Scientist: How does the starting antibody Fv sit on its target, a NifU family protein?

Target: MHSFKEAVLKAIGEYNHYRSPEATVKLIEIGKDKLVMDFEGSFCKTCGAYDYLEDFIYELQRFIEVEMEILRFENYAPEKIRVEYVVKHKTNQR

Starting design: VH: QVQLVQSGAEVKKPGASVKVSCKASGYDFILFNMHWVRQAPGQGLEWMGYIFPGDNLIKYNEKFKGKATMTSDTSASTAYMELSSLRSDDTAVYYCARDDNDGGSSLDYWGQGTTVTVSS VL: DIVMTQSPSTLSASVGDRVTITCKASQSYSDDVAWYQQKPGKAPKLLISDTTNLESGVPSRFSGSGSGTEFTLTISSLQPDDFATYFCQQEYDNIWTFGQGTKLEIK

Computed backbone of the complex, before any changes:
């Protein structure tokens, strides 16, 4: 069982290992109940782009018991999407 | 045995810069946010921002963007804060403090503070 | 903007008194309020997290309560070691805000 921050770092590693360069994720902001991530890649031009954003949640759930949702996202530049996730529930690891 | 040890007091002239260090021990440095908090003489506590050393991720209080620069050296378990273009109203005690990560929204361990005095 | 307003700013009390310090948020942001004690020349010390959780090593005479916009720190029977300045703190949307402080002085 991993701490939230440790699980996030591991999930980023796994996400990018299997999906880059089609989709690459980078941490922009981390807090208790908030994650902001930037996604970059050709996936932005596909019908399934939202699934790539949700895939990060599933990667995180491999390392920690967490309920998390996409709060908002913005295609702020060509092939670049900024996503804000909100944490609804997580296992308290101290 | 969590411990945060800060660099010593500094006296600077207006226009100079200063870099304060905060060496952490007793925990996994890369997994906790390190916050910086200032306290001007006779005043309250003011949050400046934090660094997450695990990804070198920084969040500034908007008030201190352009004034403060936060960095870390993970190999030395040390966080740094540099203040630029010092003015007399930057005179304060500057604290580093660790947030309690997955447990809540609080700062559980604090450094002893670094006094920065800016005088003409 | 998040604003945390403490009252009173200064409180005079005697050993043995029950005292209450109030922290009021400008809106109902979060019920995860922390309380800190600071003595002159020293760093703040975390007393209470998550509004009610007493930190390890903190005497049981300290307690916290509240929800919504109003939060309190109570000291049930003041001891000489309790004369200090007290700060509340809230985090919302990853922004950290302190109250202005309450100085607890000997009467």
């Amino acid at each position: 069982m991993h701490s939230f921050k440790e699980a996030v770092l591991k999930a980023i590693g796994e996400y990018n290992h299997y999906r880059s360069p089609e989709a690459t994720v980078k941490l922009i902001e981390i807090g208790k109940d908030k994650l902001v991530m930037d996604f970059e890649g050709s996936f932005c031009k596909t019908c399934g782009a939202y699934d790539y954003l949700e895939d990060f949640i599933y990667e995180l759930q491999r390392f920690i018991e967490v309920e998390m949702e996409i709060l908002r996202f913005e295609n702020y530049a060509p092939e670049k999407i900024r996503v804000e996730y909100v944490v609804k529930h997580k296992t308290n690891q101290r | 045995q969590v411990q945060l040890v800060q660099s010593g007091a500094e006296v600077k002239k207006p226009g100079a810069s200063v870099k304060v260090s905060c060496k952490a021990s007793g925990y996994d440095f890369i997994l906790f946010n390190m916050h910086w908090v200032r306290q001007a003489p006779g005043q309250g506590l003011e949050w400046m921002g934090y660094i997450f050393p695990g990804d070198n991720l920084i969040k500034y209080n908007e008030k201190f963007k352009g004034k403060a620069t936060m960095t870390s050296d993970t190999s030395a378990s040390t966080a740094y804060m540099e203040l630029s273009s010092l003015r007399s109203d930057d005179t304060a005690v500057y604290y580093c403090a660790r947030d309690d990560n997955d447990g809540g929204s609080s700062l559980d361990y604090w450094g002893q503070g670094t006094t920065v005095t800016v005088s003409s | 903007d998040i604003v945390m307003t403490q009252s009173p700013s200064t409180l005079s009390a005697s050993v043995g008194d029950r005292v209450t310090i109030t922290c009021k948020a400008s809106q109902s942001y979060s019920d995860d309020v922390a309380w800190y004690q600071q003595k002159p020349g020293k760093a703040p010390k975390l007393l209470i997290s998550d509004t009610t959780n007493l930190e390890s090593g903190v005497p049981s005479r300290f307690s916290g309560s509240g929800s919504g916009t109003e939060f309190t720190l109570t000291i049930s029977s003041l001891q000489p070691d309790d004369f200090a300045t007290y700060f509340c703190q809230q985090e919302y949307d990853n922004i950290w805000t302190f109250g202005q402080g309450t100085k607890l002085e000997i009467k």

Colleague: All structures and outcomes here are computed predictions of the interface, not measurements. Numbering runs sequentially along each chain.

In CDR-H2, heavy-chain Phe52 lies against target Lys5 and Leu9 on a helix and Leu27 and Ile30 on a strand. Heavy-chain Tyr50, Asp55, Leu57 and Lys59 also meet that strand. Light-chain Asp32 and Asp93 form salt bridges with target Lys32 and Lys34, respectively. This design is our first template.

Scientist: Are heavy-chain D100R and D102M together deleterious to binding?

Colleague: Yes, severely so in the prediction, with no reliable pose. These CDR-H3 mutations remove two negative charges, including the aspartate at 102 that hydrogen-bonds to the backbone of target Phe4.

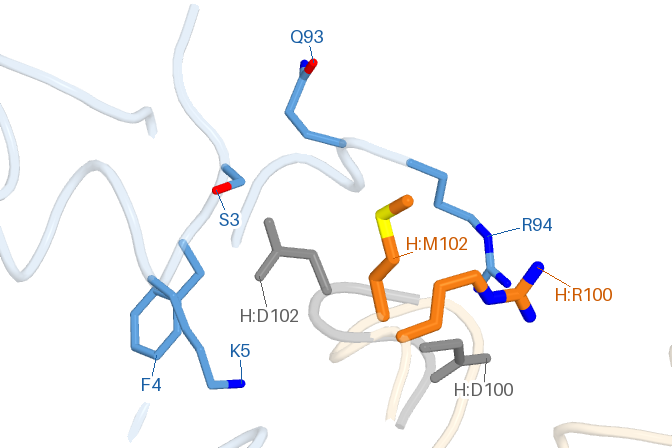
Heavy-chain D100R and D102M overlaid on the template pose, with old side chains gray, new ones orange, and target residues including Phe4 and Lys5 blue. These views use one predicted model apiece and draw its polar contacts as dashes; the text follows the consensus of the predictions, so the two can differ.

Scientist: Can the heavy-chain L31K, G103S and S105F variant out-bind the template?

Colleague: No, it is predicted to fall far short and cannot be placed with confidence. Heavy-chain Leu31 rests against target Glu6, so lysine looks plausible there, but its effect cannot be separated from the CDR-H3 mutations.

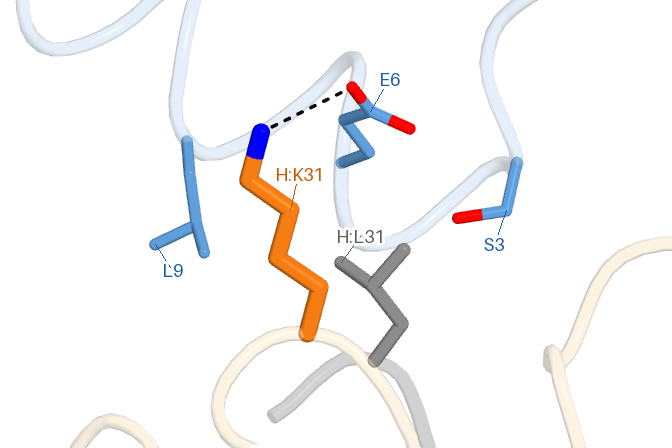
Heavy-chain L31K with target Ser3, Glu6 and Leu9.

Scientist: Should the heavy-chain D55Y, L57I and G103T variant bind worse than the template?

Colleague: No, it is predicted to bind better and becomes the template. Where heavy-chain Asp55 meets only target Leu27, tyrosine also reaches Leu9, Ile12 and Lys26. Its ring plausibly suits this largely hydrophobic patch, though no mutation is isolated. Heavy-chain Ile57 gives up target Glu29 and Ile30, while heavy-chain Thr103 grazes target Lys32.

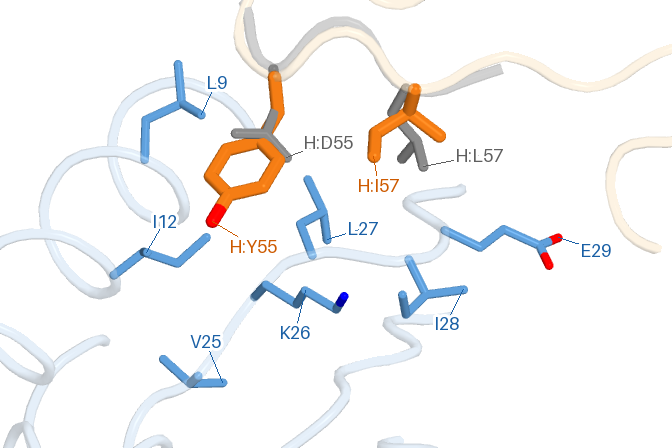
Heavy-chain D55Y and L57I with target Leu9, Ile12, Leu27 and Ile28.

Scientist: Do heavy-chain N33S, G54A and Y55R harm binding?

Colleague: Yes, the predicted loss is large and the pose uncertain. The first two positions only skim the target helix, so I suspect the charged arginine replacing the well-packed tyrosine.

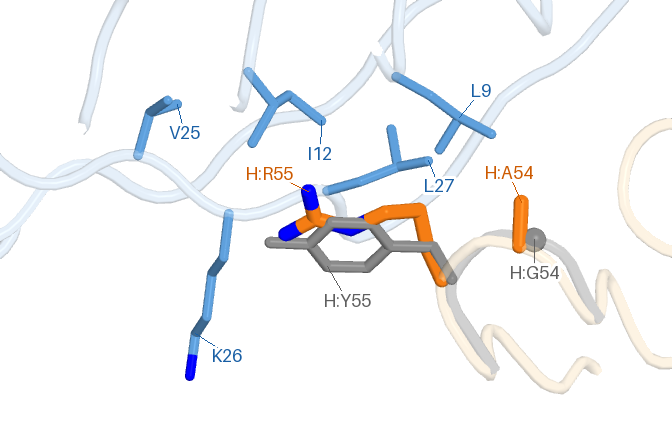
Heavy-chain G54A and Y55R overlaid on the template pose, with target Leu9, Ile12 and Leu27.

Scientist: Can heavy-chain I30Y with D99Y beat the template?

Colleague: No, its modelled binding is weaker. Heavy-chain Tyr30 gains packing against target Leu9, but heavy-chain Asp99's salt bridge to target Lys5 disappears. New contacts with that lysine from heavy-chain Asn33 and Asn101 apparently do not compensate.

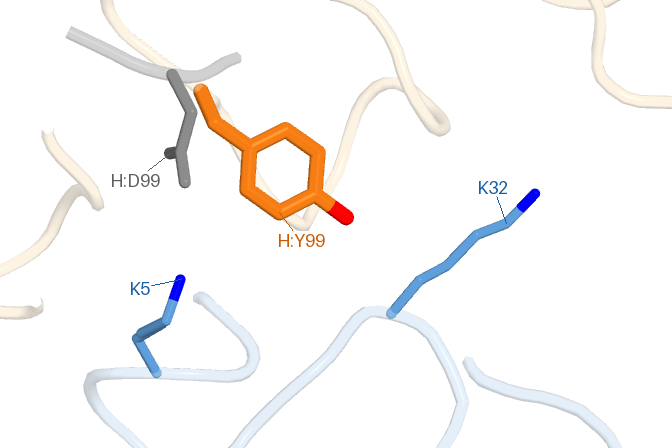
Heavy-chain D99Y with target Lys5 and Lys32.

Scientist: Should we expect weaker binding from heavy-chain K59R with light-chain N94Y?

Colleague: No, it is predicted to bind about the same, so the template stays. Arginine preserves the salt bridge to target Glu29. Tyrosine trades hydrogen bonds to target Glu29 and Ile30 for packing against Glu29, Lys34 and Val36, perhaps an even exchange.

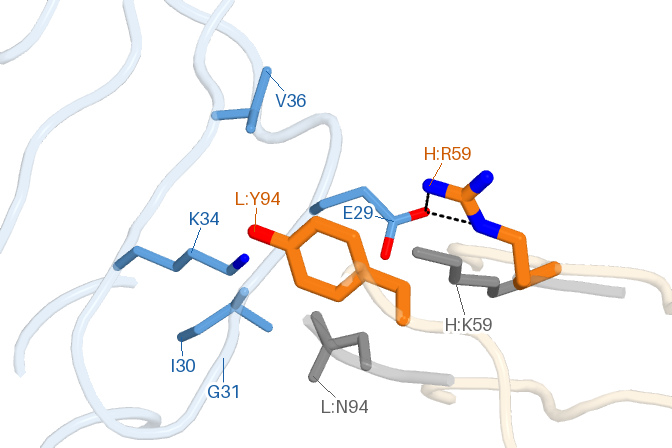
Heavy-chain K59R and light-chain N94Y with target Glu29, Lys34 and Val36.

Scientist: Is heavy-chain L31Q with N33Q deleterious?

Colleague: Yes, predicted binding drops sharply, and no dependable pose emerges. In CDR-H1, leucine's packing on target Glu6 may be missed, or the longer side chain at 33 may fit poorly beside target Lys5.

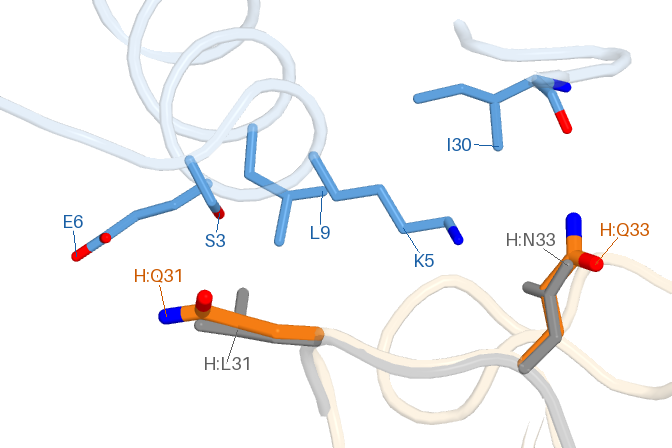
Heavy-chain L31Q and N33Q overlaid on the template pose, with target Lys5 and Glu6.

Scientist: Can heavy-chain N33W and D102Y with light-chain D93E out-bind the template?

Colleague: No, the prediction is far worse, with the pose unresolved. The aromatics might crowd sites that only brush target Lys5 and the target's C-terminal tail. Glutamate retains the charge that pairs with target Lys34 but changes its reach.

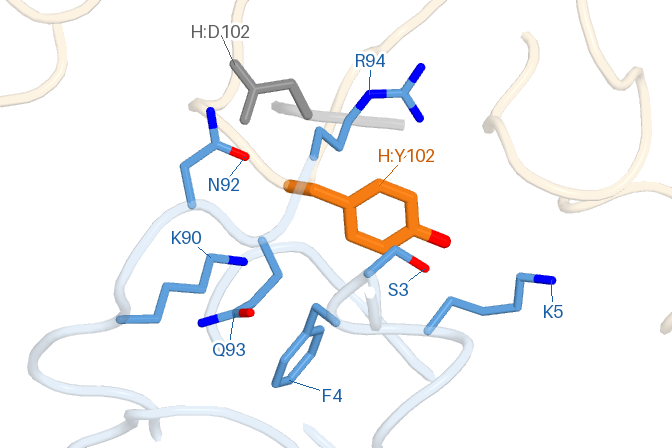
Heavy-chain D102Y with target Phe4, Asn92, Gln93 and Arg94.

Scientist: Should heavy-chain Y50K with light-chain D32E bind worse?

Colleague: Yes, it is predicted to be worse than the template. Light-chain Glu32 keeps the salt bridge to target Lys32, and heavy-chain position 50 touches the target only lightly either way. Heavy-chain Tyr55, however, loses target Ile12 and Lys26, suggesting an indirect cost.

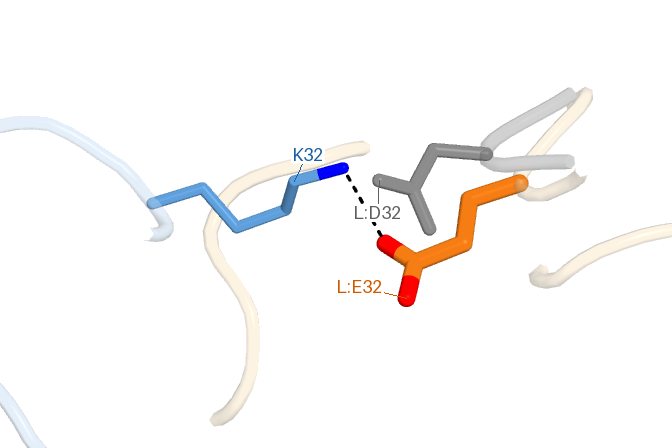
Light-chain D32E with target Lys32, the template overlaid on the new pose.

Scientist: Are heavy-chain N33E and F52I harmful?

Colleague: Yes, greatly, according to the prediction, which offers no trustworthy pose. Heavy-chain Phe52 spans the target's helix and strand, and isoleucine may not fill that space. The added charge near target Lys5 could also matter.

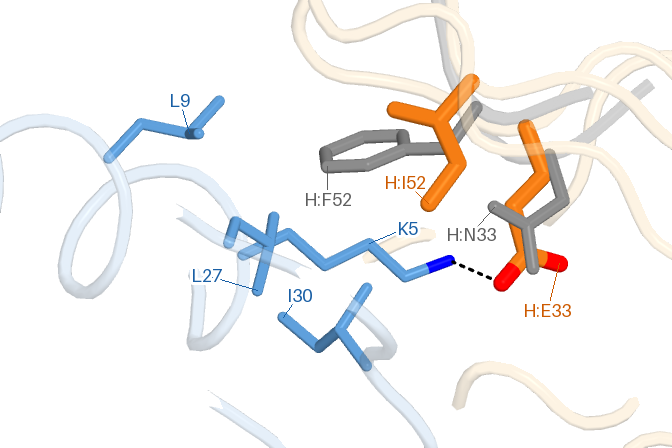
Heavy-chain N33E and F52I with target Lys5, Leu9, Leu27 and Ile30.

Scientist: Can heavy-chain D102N with T103H outdo the template?

Colleague: No, its computed binding falls far short. Asparagine packs against target Phe4 instead of skimming the tail, and histidine loses the faint touch on target Lys32. These contacts do not explain so large a drop.

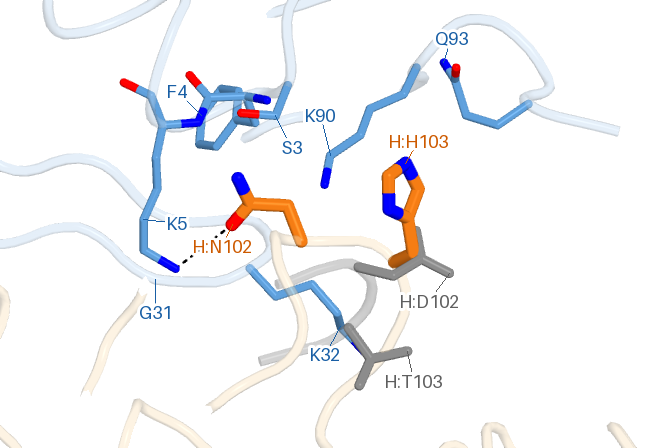
Heavy-chain D102N and T103H with target Phe4 and Lys32.

Scientist: Should the heavy-chain L31K and Y55F variant bind less well?

Colleague: Yes, it is predicted to bind far worse and lacks a credible pose. Phenylalanine keeps the ring used against target Leu9 and Leu27, so suspicion falls on losing leucine beside target Glu6 again, though the missing hydroxyl may contribute.

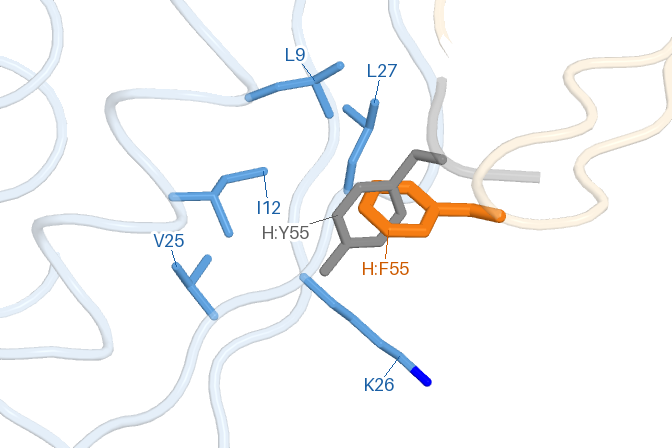
Heavy-chain Y55F with target Leu9, Ile12, Lys26 and Leu27.

Scientist: Is heavy-chain I57L with N101E deleterious?

Colleague: No, it is predicted to be advantageous, and it becomes the template. The restored leucine regains target Glu29, and heavy-chain Tyr55 adds a hydrogen bond to the backbone of target Leu27. Heavy-chain Glu101 merely grazes target Ser3, although its charge may suit this lysine-rich surface.

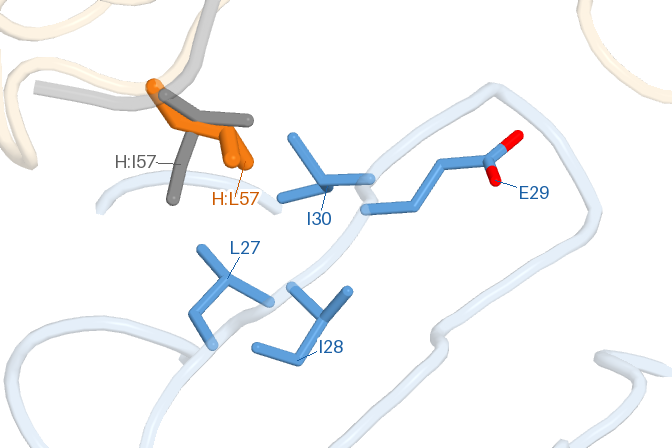
Heavy-chain I57L with target Leu27, Ile28 and Glu29.

Scientist: Can heavy-chain L57T with G104S out-bind that template?

Colleague: Yes, in the prediction it can, and both mutations carry forward. Threonine keeps target Leu27 and Ile28 but releases Glu29, while serine, like glycine, only brushes target Lys32. Heavy-chain Tyr55 loses its hydrogen bond, but target Ile30 gains one to its backbone from heavy-chain Asn33, plus packing from heavy-chain Tyr50. The strand may simply seat better.

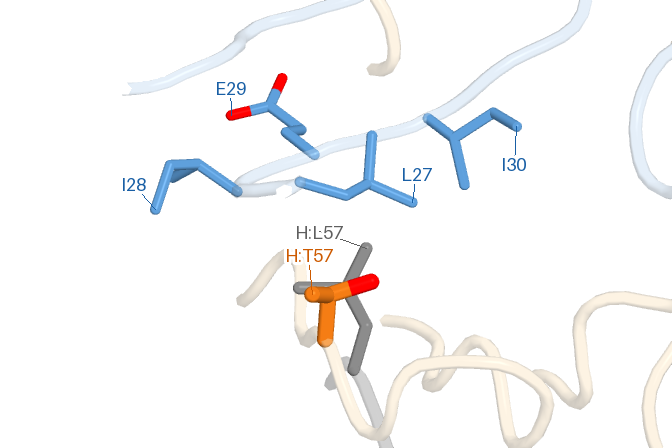
Heavy-chain L57T with target Leu27 through Ile30.

Scientist: Should heavy-chain F52V, T57S and D102I weaken binding?

Colleague: Yes, expected binding is far weaker, with no convincing pose. Valine and serine shrink side chains that lie on the target strand, and isoleucine cannot reproduce a side-chain hydrogen bond to target Phe4's backbone. Any of them could be responsible.

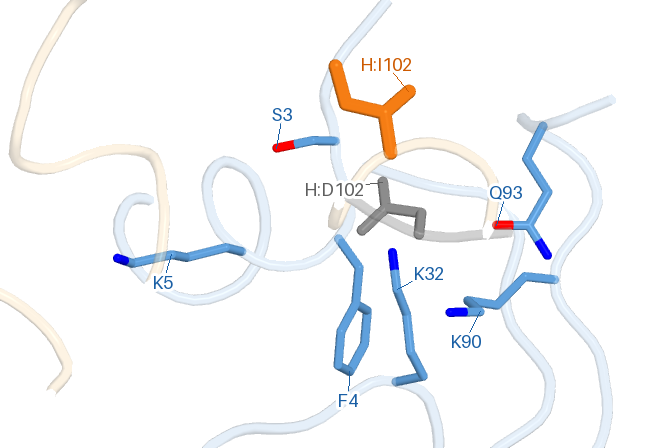
Heavy-chain D102I with target Phe4 and Lys90.

Scientist: Are heavy-chain T57Y and I58D detrimental?

Colleague: Yes, strongly so as modelled. Tyrosine meets target Glu29 and Ile30 instead of Leu27 and Ile28, and aspartate loses a light touch on target Ile28. Heavy-chain Asn33 and Tyr50 both lose their hydrogen bonds to target Ile30, suggesting that the bulky ring shifts the fit.

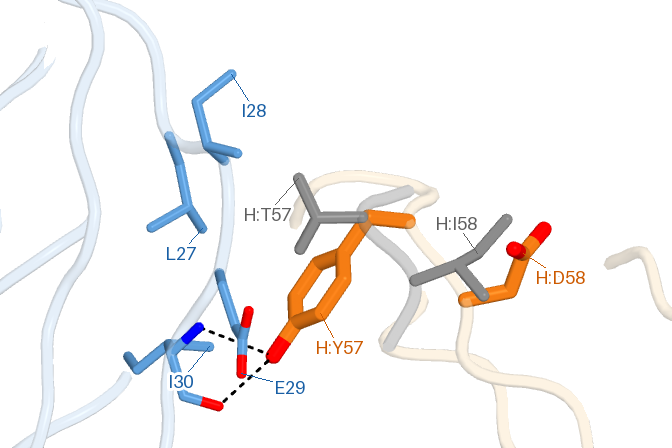
Heavy-chain T57Y and I58D with target Leu27 through Ile30.

Scientist: Which design comes out best?

Colleague: The template carrying heavy-chain D55Y, L57T, N101E, G103T and G104S. It is predicted to bind far better than the start, with a confidently modelled interface.

Final design: VH: QVQLVQSGAEVKKPGASVKVSCKASGYDFILFNMHWVRQAPGQGLEWMGYIFPGYNTIKYNEKFKGKATMTSDTSASTAYMELSSLRSDDTAVYYCARDDEDTSSSLDYWGQGTTVTVSS VL: DIVMTQSPSTLSASVGDRVTITCKASQSYSDDVAWYQQKPGKAPKLLISDTTNLESGVPSRFSGSGSGTEFTLTISSLQPDDFATYFCQQEYDNIWTFGQGTKLEIK

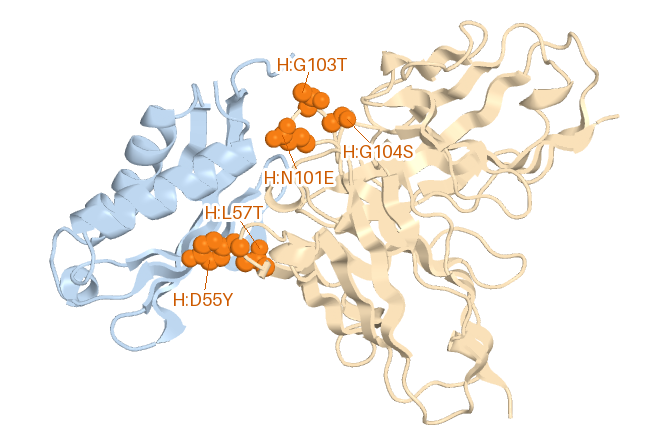
The final complex, with target pale blue, binder pale orange and side chains that differ from the start as orange spheres.

Scientist: What does this target want from a binder?

Colleague: The predictions favor aromatics across its helix and strand, heavy-chain Phe52 and Tyr55, with compact heavy-chain Thr57 alongside and heavy-chain Leu31 on the helix. They favor hydrogen bonds to the target backbone, from heavy-chain Asn33 and Tyr50 to target Ile30 and from heavy-chain Asp102 to target Phe4. They also favor complementary charges: heavy-chain Asp99 and light-chain Asp32 and Asp93 for the target's lysines, and lysine or arginine at heavy-chain 59 for target Glu29.

On the heavy chain, they argue against shrinking 52, putting arginine at 55 or a ring at 57, and replacing Leu31, Asn33 or Asp102. Every variant combines mutations, so these preferences at single positions remain inferences.